Mutating a minibinder against a PC4 C-terminal domain protein

A tyrosine ends the chain of the target, a transcriptional coactivator p15 (PC4) C-terminal domain-containing protein. Its ring offers both a flat surface and a hydrogen-bonding hydroxyl, beside a largely nonpolar patch of helix and strand. All structures and binding outcomes here come from computation, not measurement.

Target sequence: MDYKIIEELATLSTDSKGRKKKLIKISWYGKEPGYEIRTFDKDGTPLKRAMLTEDEYQELAKFMIGNY

Starting 79-residue minibinder: SNKELKKLLIEVMKIVAKKLLREAGSSQEEVDSVDEDAPPDVVVSRLKSVLSSVDSELAKKIKKQVAIMEGLIKFMKSQ

Predicted starting complex, target first:
Amino acid sequence: MDYKIIEELATLSTDSKGRKKKLIKISWYGKEPGYEIRTFDKDGTPLKRAMLTEDEYQELAKFMIGNY
Amino acid sequence: SNKELKKLLIEVMKIVAKKLLREAGSSQEEVDSVDEDAPPDVVVSRLKSVLSSVDSELAKKIKKQVAIMEGLIKFMKSQ
Repeated sequence: MDYKIIEELATLSTDSKGRKKKLIKISWYGKEPGYEIRTFDKDGTPLKRAMLTEDEYQELAKFMIGNY
Repeated sequence: SNKELKKLLIEVMKIVAKKLLREAGSSQEEVDSVDEDAPPDVVVSRLKSVLSSVDSELAKKIKKQVAIMEGLIKFMKSQ
């Protein structure tokens, strides 16, 4: 996969295997960067997009309120 | 439910938008209009509307928040 992570804004969760759901700014295939929510493995490799749990939604809300 | 959680995210977008509009010098009436049953696209449009009237530092902050909100709207539509 050809991608470049421009910014990591928030980590919404970390599971027991070290996988993290994050809000990130990312460019795919050299295209205009955009913001996404995505799961990463423990080594930082992007995995599939995933649905958020209630706790992860709360962490996203906390980030948004505190970040402005 | 997913619908309930999406509503939470929309309400947070409104909270952030109101704070930014106050920083931009918007009237209380303009800030309060964000509390109506505005869809997320309208919230983003209200923020964009003040970009020409604020200094460059605040404009940069607003542009970043707008871009984040646009990504979240896309995320919510994909669920």

The binder meets the target through helices 1 and 4. Mutations always refer to the binder, and the starting design is the first lead.

When you put N2A+K19N+L72F into the binder, predicted affinity falls sharply, and the complex cannot be modelled reliably. In the lead, binder K19 hydrogen-bonds to the target's terminal Y68, and binder L72 sits against target I37, L60 and M64. Phenylalanine may crowd that patch, though the mutations cannot be separated.

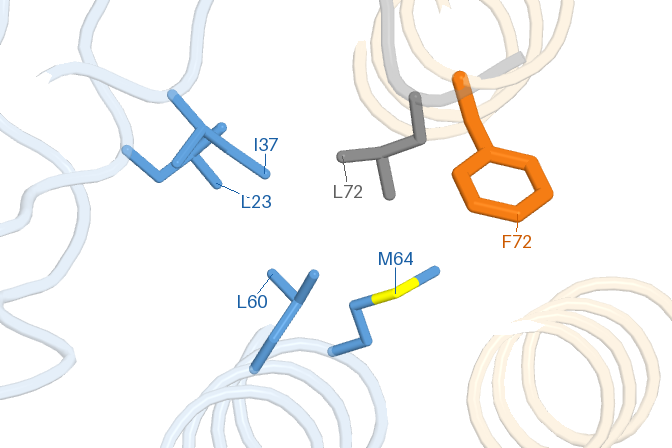
L72F overlaid on the earlier pose near target I37, L60 and M64, with the old side chain gray, the new one orange and target residues blue. Only one of the repeated predictions is pictured each time, with dashes for its possible hydrogen bonds; only those that persist from model to model count as bonds in the text.

With K19A+L72H+Q79D, the binder is predicted to bind far less tightly, again without a dependable pose. Alanine cannot make the hydrogen bond of binder K19, histidine brings polarity to a greasy patch, and aspartate adds charge where binder Q79 meets target M51. Any of these could contribute.

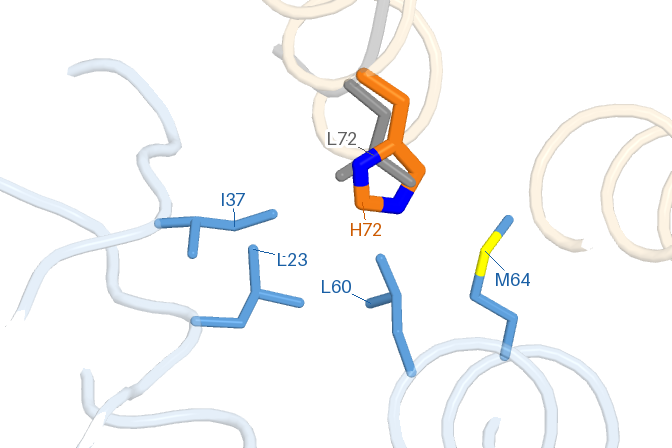
L72H overlaid on the earlier pose near target I37, L60 and M64.

With the current lead as the baseline, Q65F greatly raises predicted affinity. The glutamine contacts only target Y68, while phenylalanine also reaches target M64, and binder K19 gains a hydrogen bond to that tyrosine's backbone. A nonpolar ring probably suits the methionine and tyrosine better than an amide does. This mutant becomes the lead.

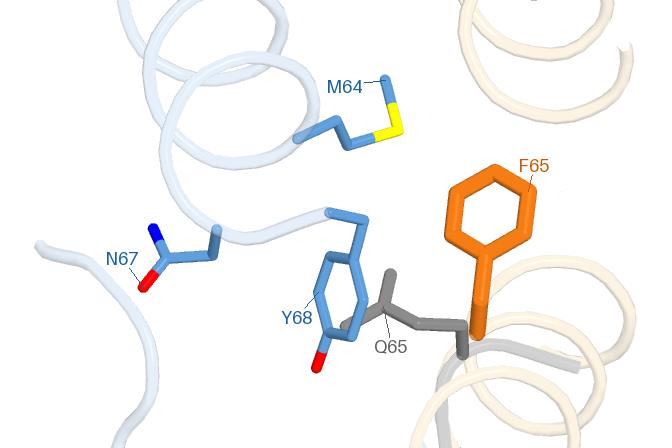
Q65F beside target M64, N67 and Y68.

Against the target, the L9I mutant is predicted to perform on par with the current lead. Isoleucine keeps leucine's contacts with target Y57 and L60 and adds M64. The similar size and greasiness may explain the tie, and leucine stays.

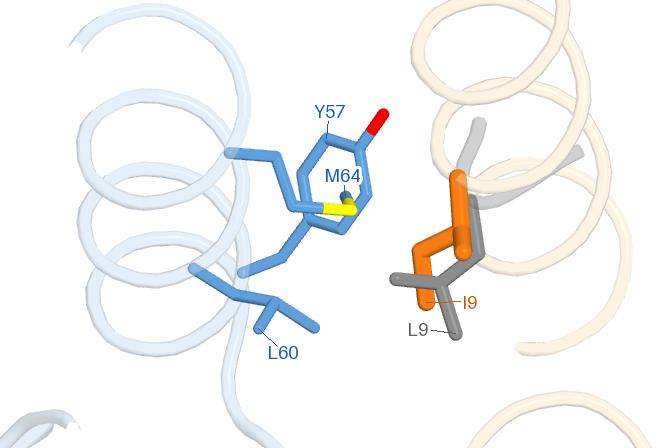
L9I beside target Y57, L60 and M64.

Under E4K+K6Q+L8Y, interaction with the target is expected to be favoured. Binder L8 only grazes target Y57, whereas the tyrosine rests against target A61, whose small side chain plausibly leaves room for a ring. Binder Q6 brushes target Y57, and binder K4 finds no lasting partner. The credit cannot be divided, and all three enter the lead.

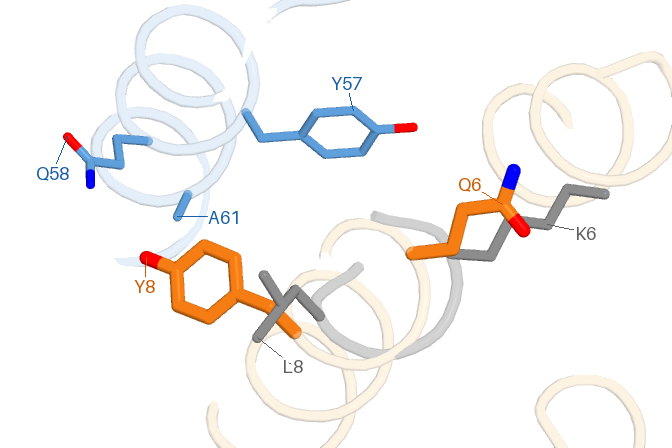
L8Y and K6Q near target Y57, Q58 and A61.

When you put F75L into the binder, predicted affinity drops steeply. Phenylalanine spans target I37 and L52, but leucine holds only I37. The broad ring seems to cover this patch better, so it stays.

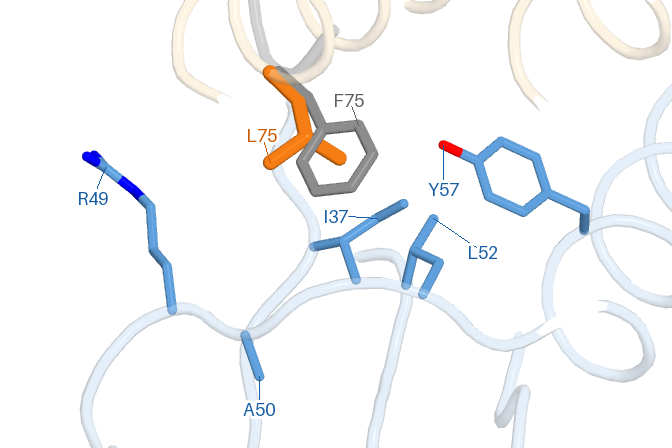
F75L near target I37, A50, L52 and Y57.

With L5N+L9I+V16T, the binder is predicted to bind less tightly. Asparagine keeps the contacts with target E54 and Y57. Threonine hydrogen-bonds to the backbone of target M64 but loses valine's nonpolar contacts with M64 and I65. Since L9I alone is neutral, the polar substitutions are the likelier cause. The lead stands.

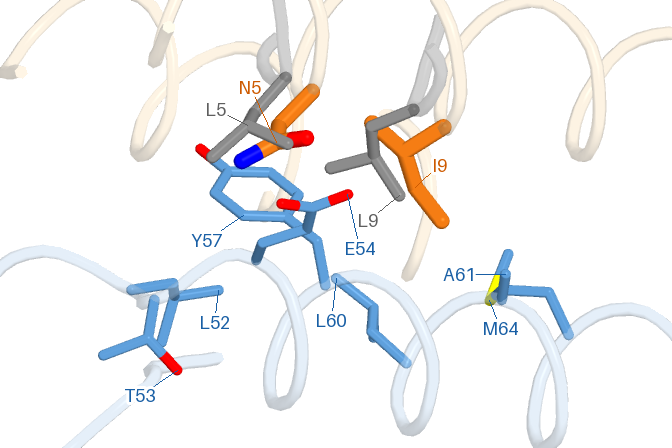
L9I and L5N near target E54, Y57, L60 and A61.

Relative to the current lead, Q6N+E23Q+F65Y lowers predicted affinity. Binder N6 hydrogen-bonds to target Y57, binder Y65 bonds to the backbone of target N67 and Y68, and binder position 23 loses its faint contact. Meanwhile binder L9 and M13 leave target M64, and binder K19 loses its backbone bond. The new polar contacts apparently do not repay those losses.

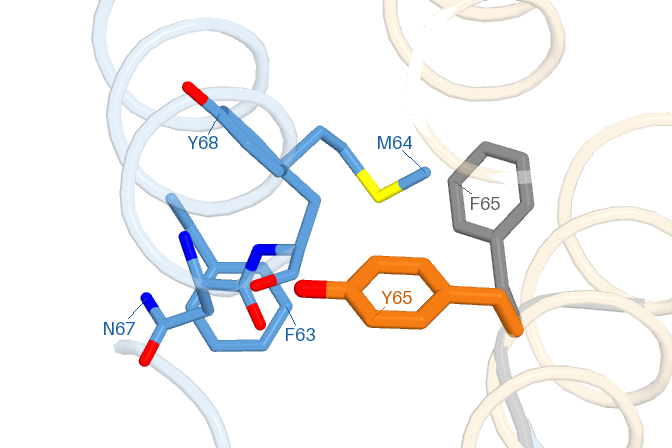
F65Y beside target M64, N67 and Y68.

The L5I+L20I+E23D mutant is predicted to perform far worse than the current lead. Binder I20 and D23 engage target Y68, the latter by a hydrogen bond, and binder I5 keeps leucine's partners. However, binder L9, V12 and V16 all lose target M64, suggesting that helix 1 sits differently.

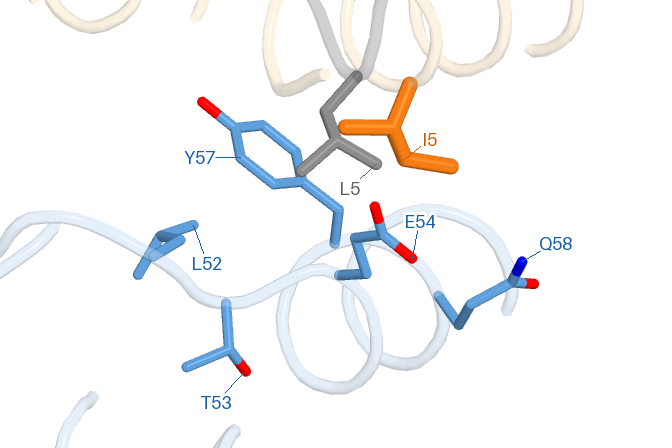
L5I near target E54, Y57 and Q58.

Under K64F, interaction is expected to be strongly disfavoured. The lysine forms a salt bridge with target E7 and lies along target Y35 and Y68. Phenylalanine keeps Y35 and reaches the target's L9, but gives up E7 and Y68. A positive charge on a flexible chain seems more useful here than a ring.

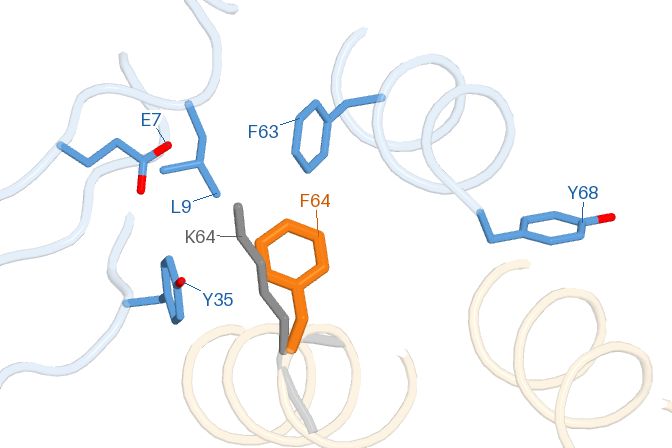
K64F near target E7, L9, Y35 and Y68.

When you put I68A into the binder, predicted affinity falls sharply, and no reliable pose emerges. Binder I68 nestles among target L9, Y35, F63 and Y68. A methyl group would leave much of that space empty, so the isoleucine looks like an anchor and is kept.

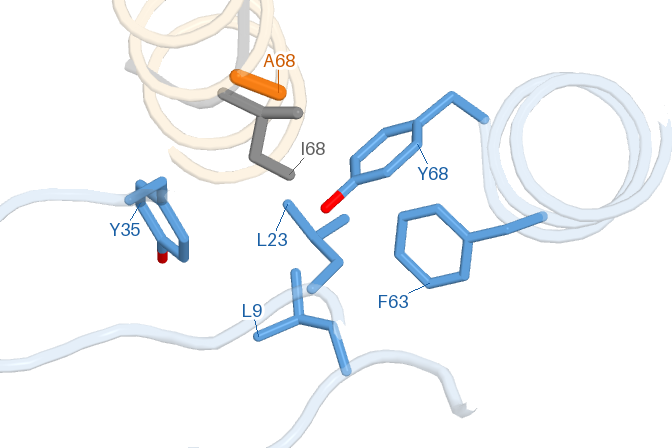
I68A overlaid on the earlier pose among target L9, Y35, F63 and Y68.

With L5Q+L9K+F75Y, the binder is predicted to bind much less tightly, and its placement is uncertain. All three add polarity at contact positions. Lysine replacing the leucine against target Y57, L60 and M64 could be especially costly, since burying charge is unfavourable, but it is not tested alone.

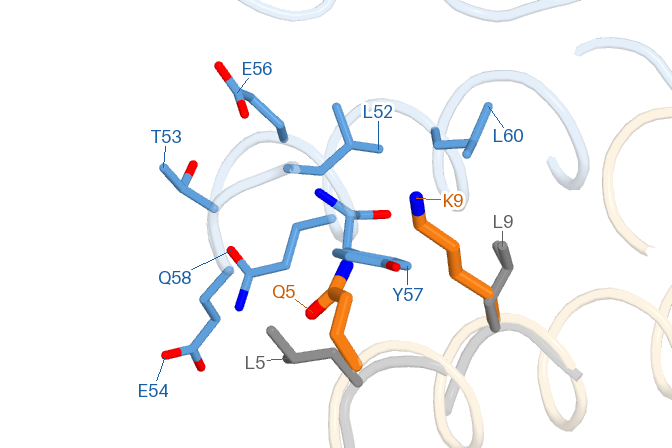
L9K and L5Q overlaid on the earlier pose near target E54, Y57 and L60.

Measured against the current lead, L5G raises predicted affinity. Leucine contacts target E54 and Y57, while glycine only skims Y57. Binder N2 and Q6 now settle against that tyrosine, Q6 with a hydrogen bond, although binder L9 and V12 lose target M64. Removing the side chain may let its neighbours approach more comfortably. This mutant becomes the lead.

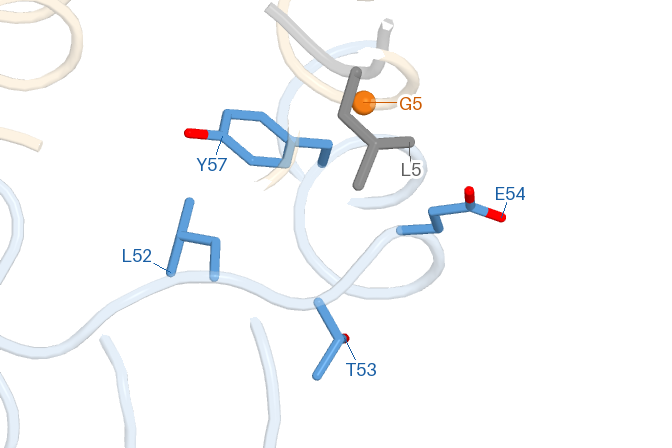
L5G near target E54 and Y57.

The K19R mutant is predicted to perform about as well as the current lead. Arginine keeps the hydrogen bond to the backbone of target Y68 and adds one to that of I65, but loses lysine's packing against Y68. The changes may cancel, and lysine stays.

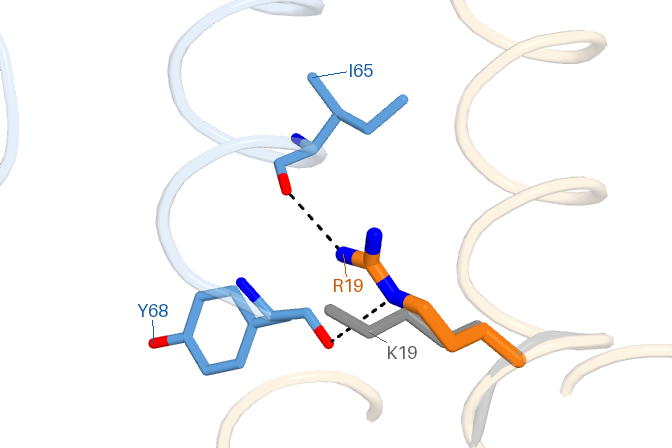
K19R beside target I65 and Y68.

Under F75V, interaction is expected to be disfavoured. In this lead the ring touches target I37, A50, L52 and Y57, and valine retains only I37 and L52. Binder Q79 gains a hydrogen bond to the backbone of target L52, but as with leucine, lost nonpolar coverage probably matters more.

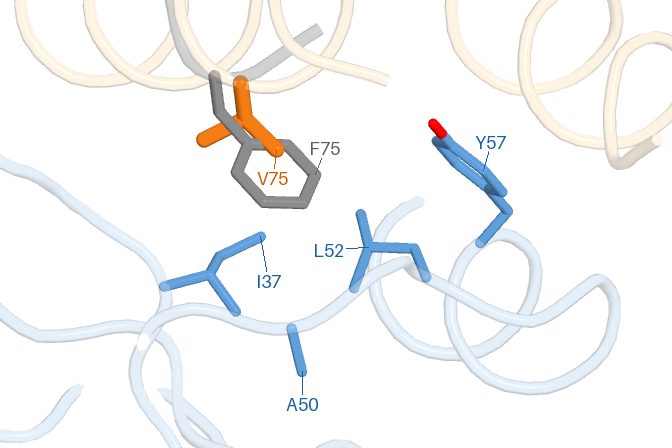
F75V near target I37, A50, L52 and Y57.

When you put L9W+L20W+K64A into the binder, predicted affinity falls a long way. Binder W9 keeps target Y57 and L60 but loses A61, and binder W20 leans on target Y68. Alanine removes the salt bridge to target E7, a loss shared with K64F, though the bulky tryptophans may also contribute.

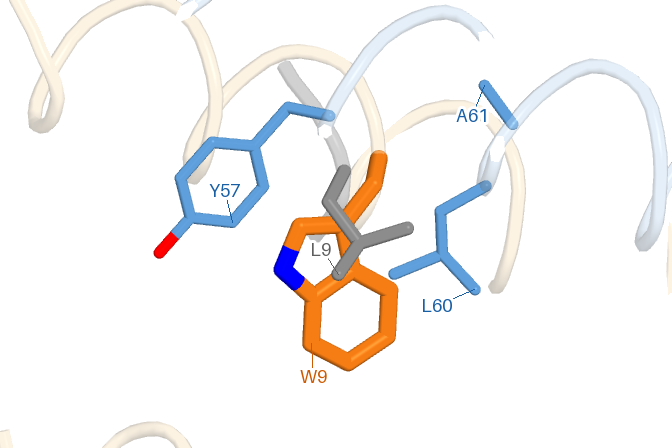
L9W beside target Y57, L60 and A61.

With G5V, the binder is predicted to bind far less tightly. Valine restores contact with target E54 and Y57, and binder L9 and V12 regain target M64. However, binder N2 loses target Y57, and binder L9 loses target A61. Even a modest branched side chain seems to disturb the fit, although the contacts hardly explain so large a drop.

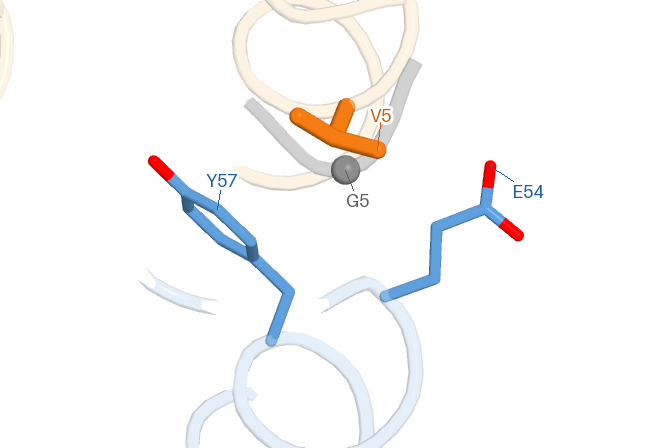
G5V beside target E54 and Y57.

Compared with the current lead, Y8T+F65V+I68S greatly lowers predicted affinity and leaves no trustworthy pose. The mutant shrinks the tyrosine against target Q58 and A61, the phenylalanine against target M64 and Y68, and the anchoring isoleucine. Given I68A, the serine alone might be enough.

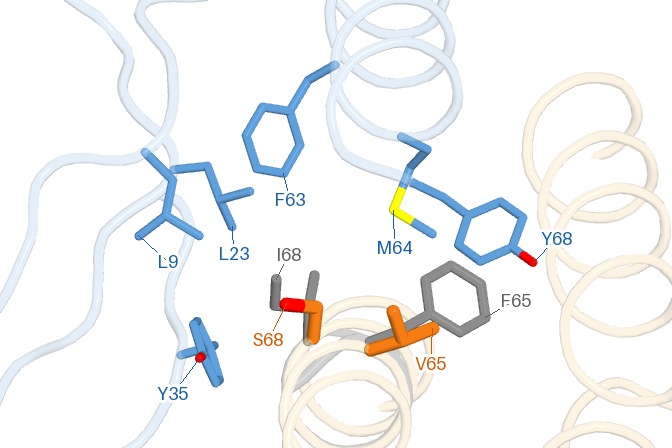
I68S and F65V near target L9, Y35, M64 and Y68.

The L9I mutant, now in the glycine background, is predicted to perform on par with the current lead. Isoleucine keeps target Y57, L60 and A61 and adds M64, while binder I68 and L72 lose that methionine. Contacts seem to be redistributed without gain, and leucine stays.

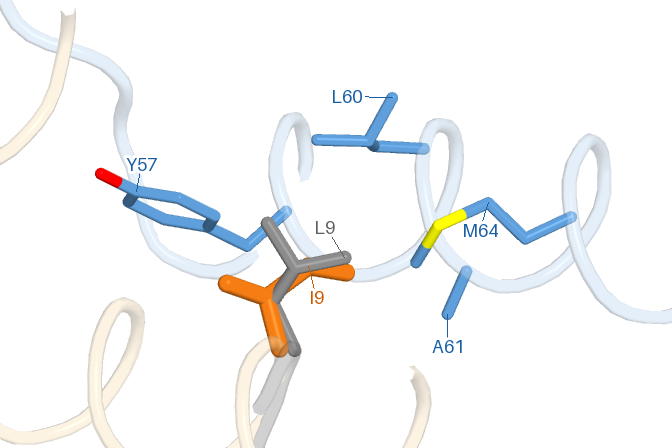
L9I beside target Y57, L60, A61 and M64.

The best design carries E4K+L5G+K6Q+L8Y+Q65F. It has a confidently modelled interface and is predicted to bind far better than the start.

Final sequence: SNKKGQKYLIEVMKIVAKKLLREAGSSQEEVDSVDEDAPPDVVVSRLKSVLSSVDSELAKKIKKFVAIMEGLIKFMKSQ

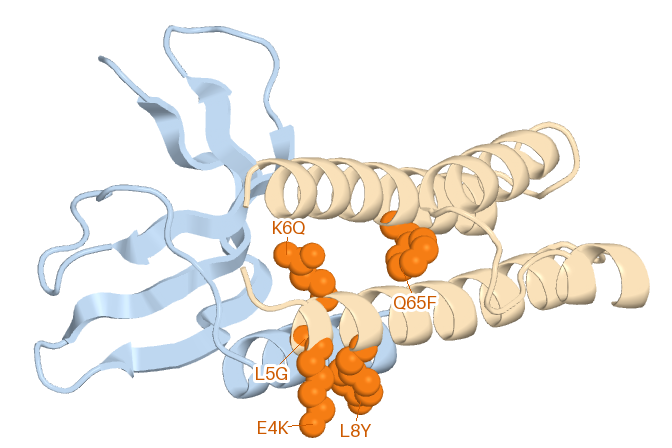
The final complex, with the target pale blue, the binder pale orange and side chains that differ from the start as orange spheres.

On helix 4, the predictions favor well-fitted nonpolar side chains: phenylalanine at 65 against target M64 and Y68, isoleucine at 68 against target L9 and Y35, and phenylalanine at 75 across target I37 and L52. Binder L72 lies between these, though it is only ever changed alongside other mutations. Lysine at 64 supplies the charge that pairs with target E7.

On helix 1, they favor glycine at 5, with binder Q6 and Y8 nearby along the target helix. Leucine or isoleucine serves at 9, binder V12 and V16 continue the nonpolar face, and lysine or arginine at 19 reaches the target's terminal backbone. The changes to avoid are shrinking binder I68 or F75, removing the charge at 64 and putting bulk back at 5. Mutants that add polarity to the nonpolar face also fare poorly in the predictions, even when they gain hydrogen bonds.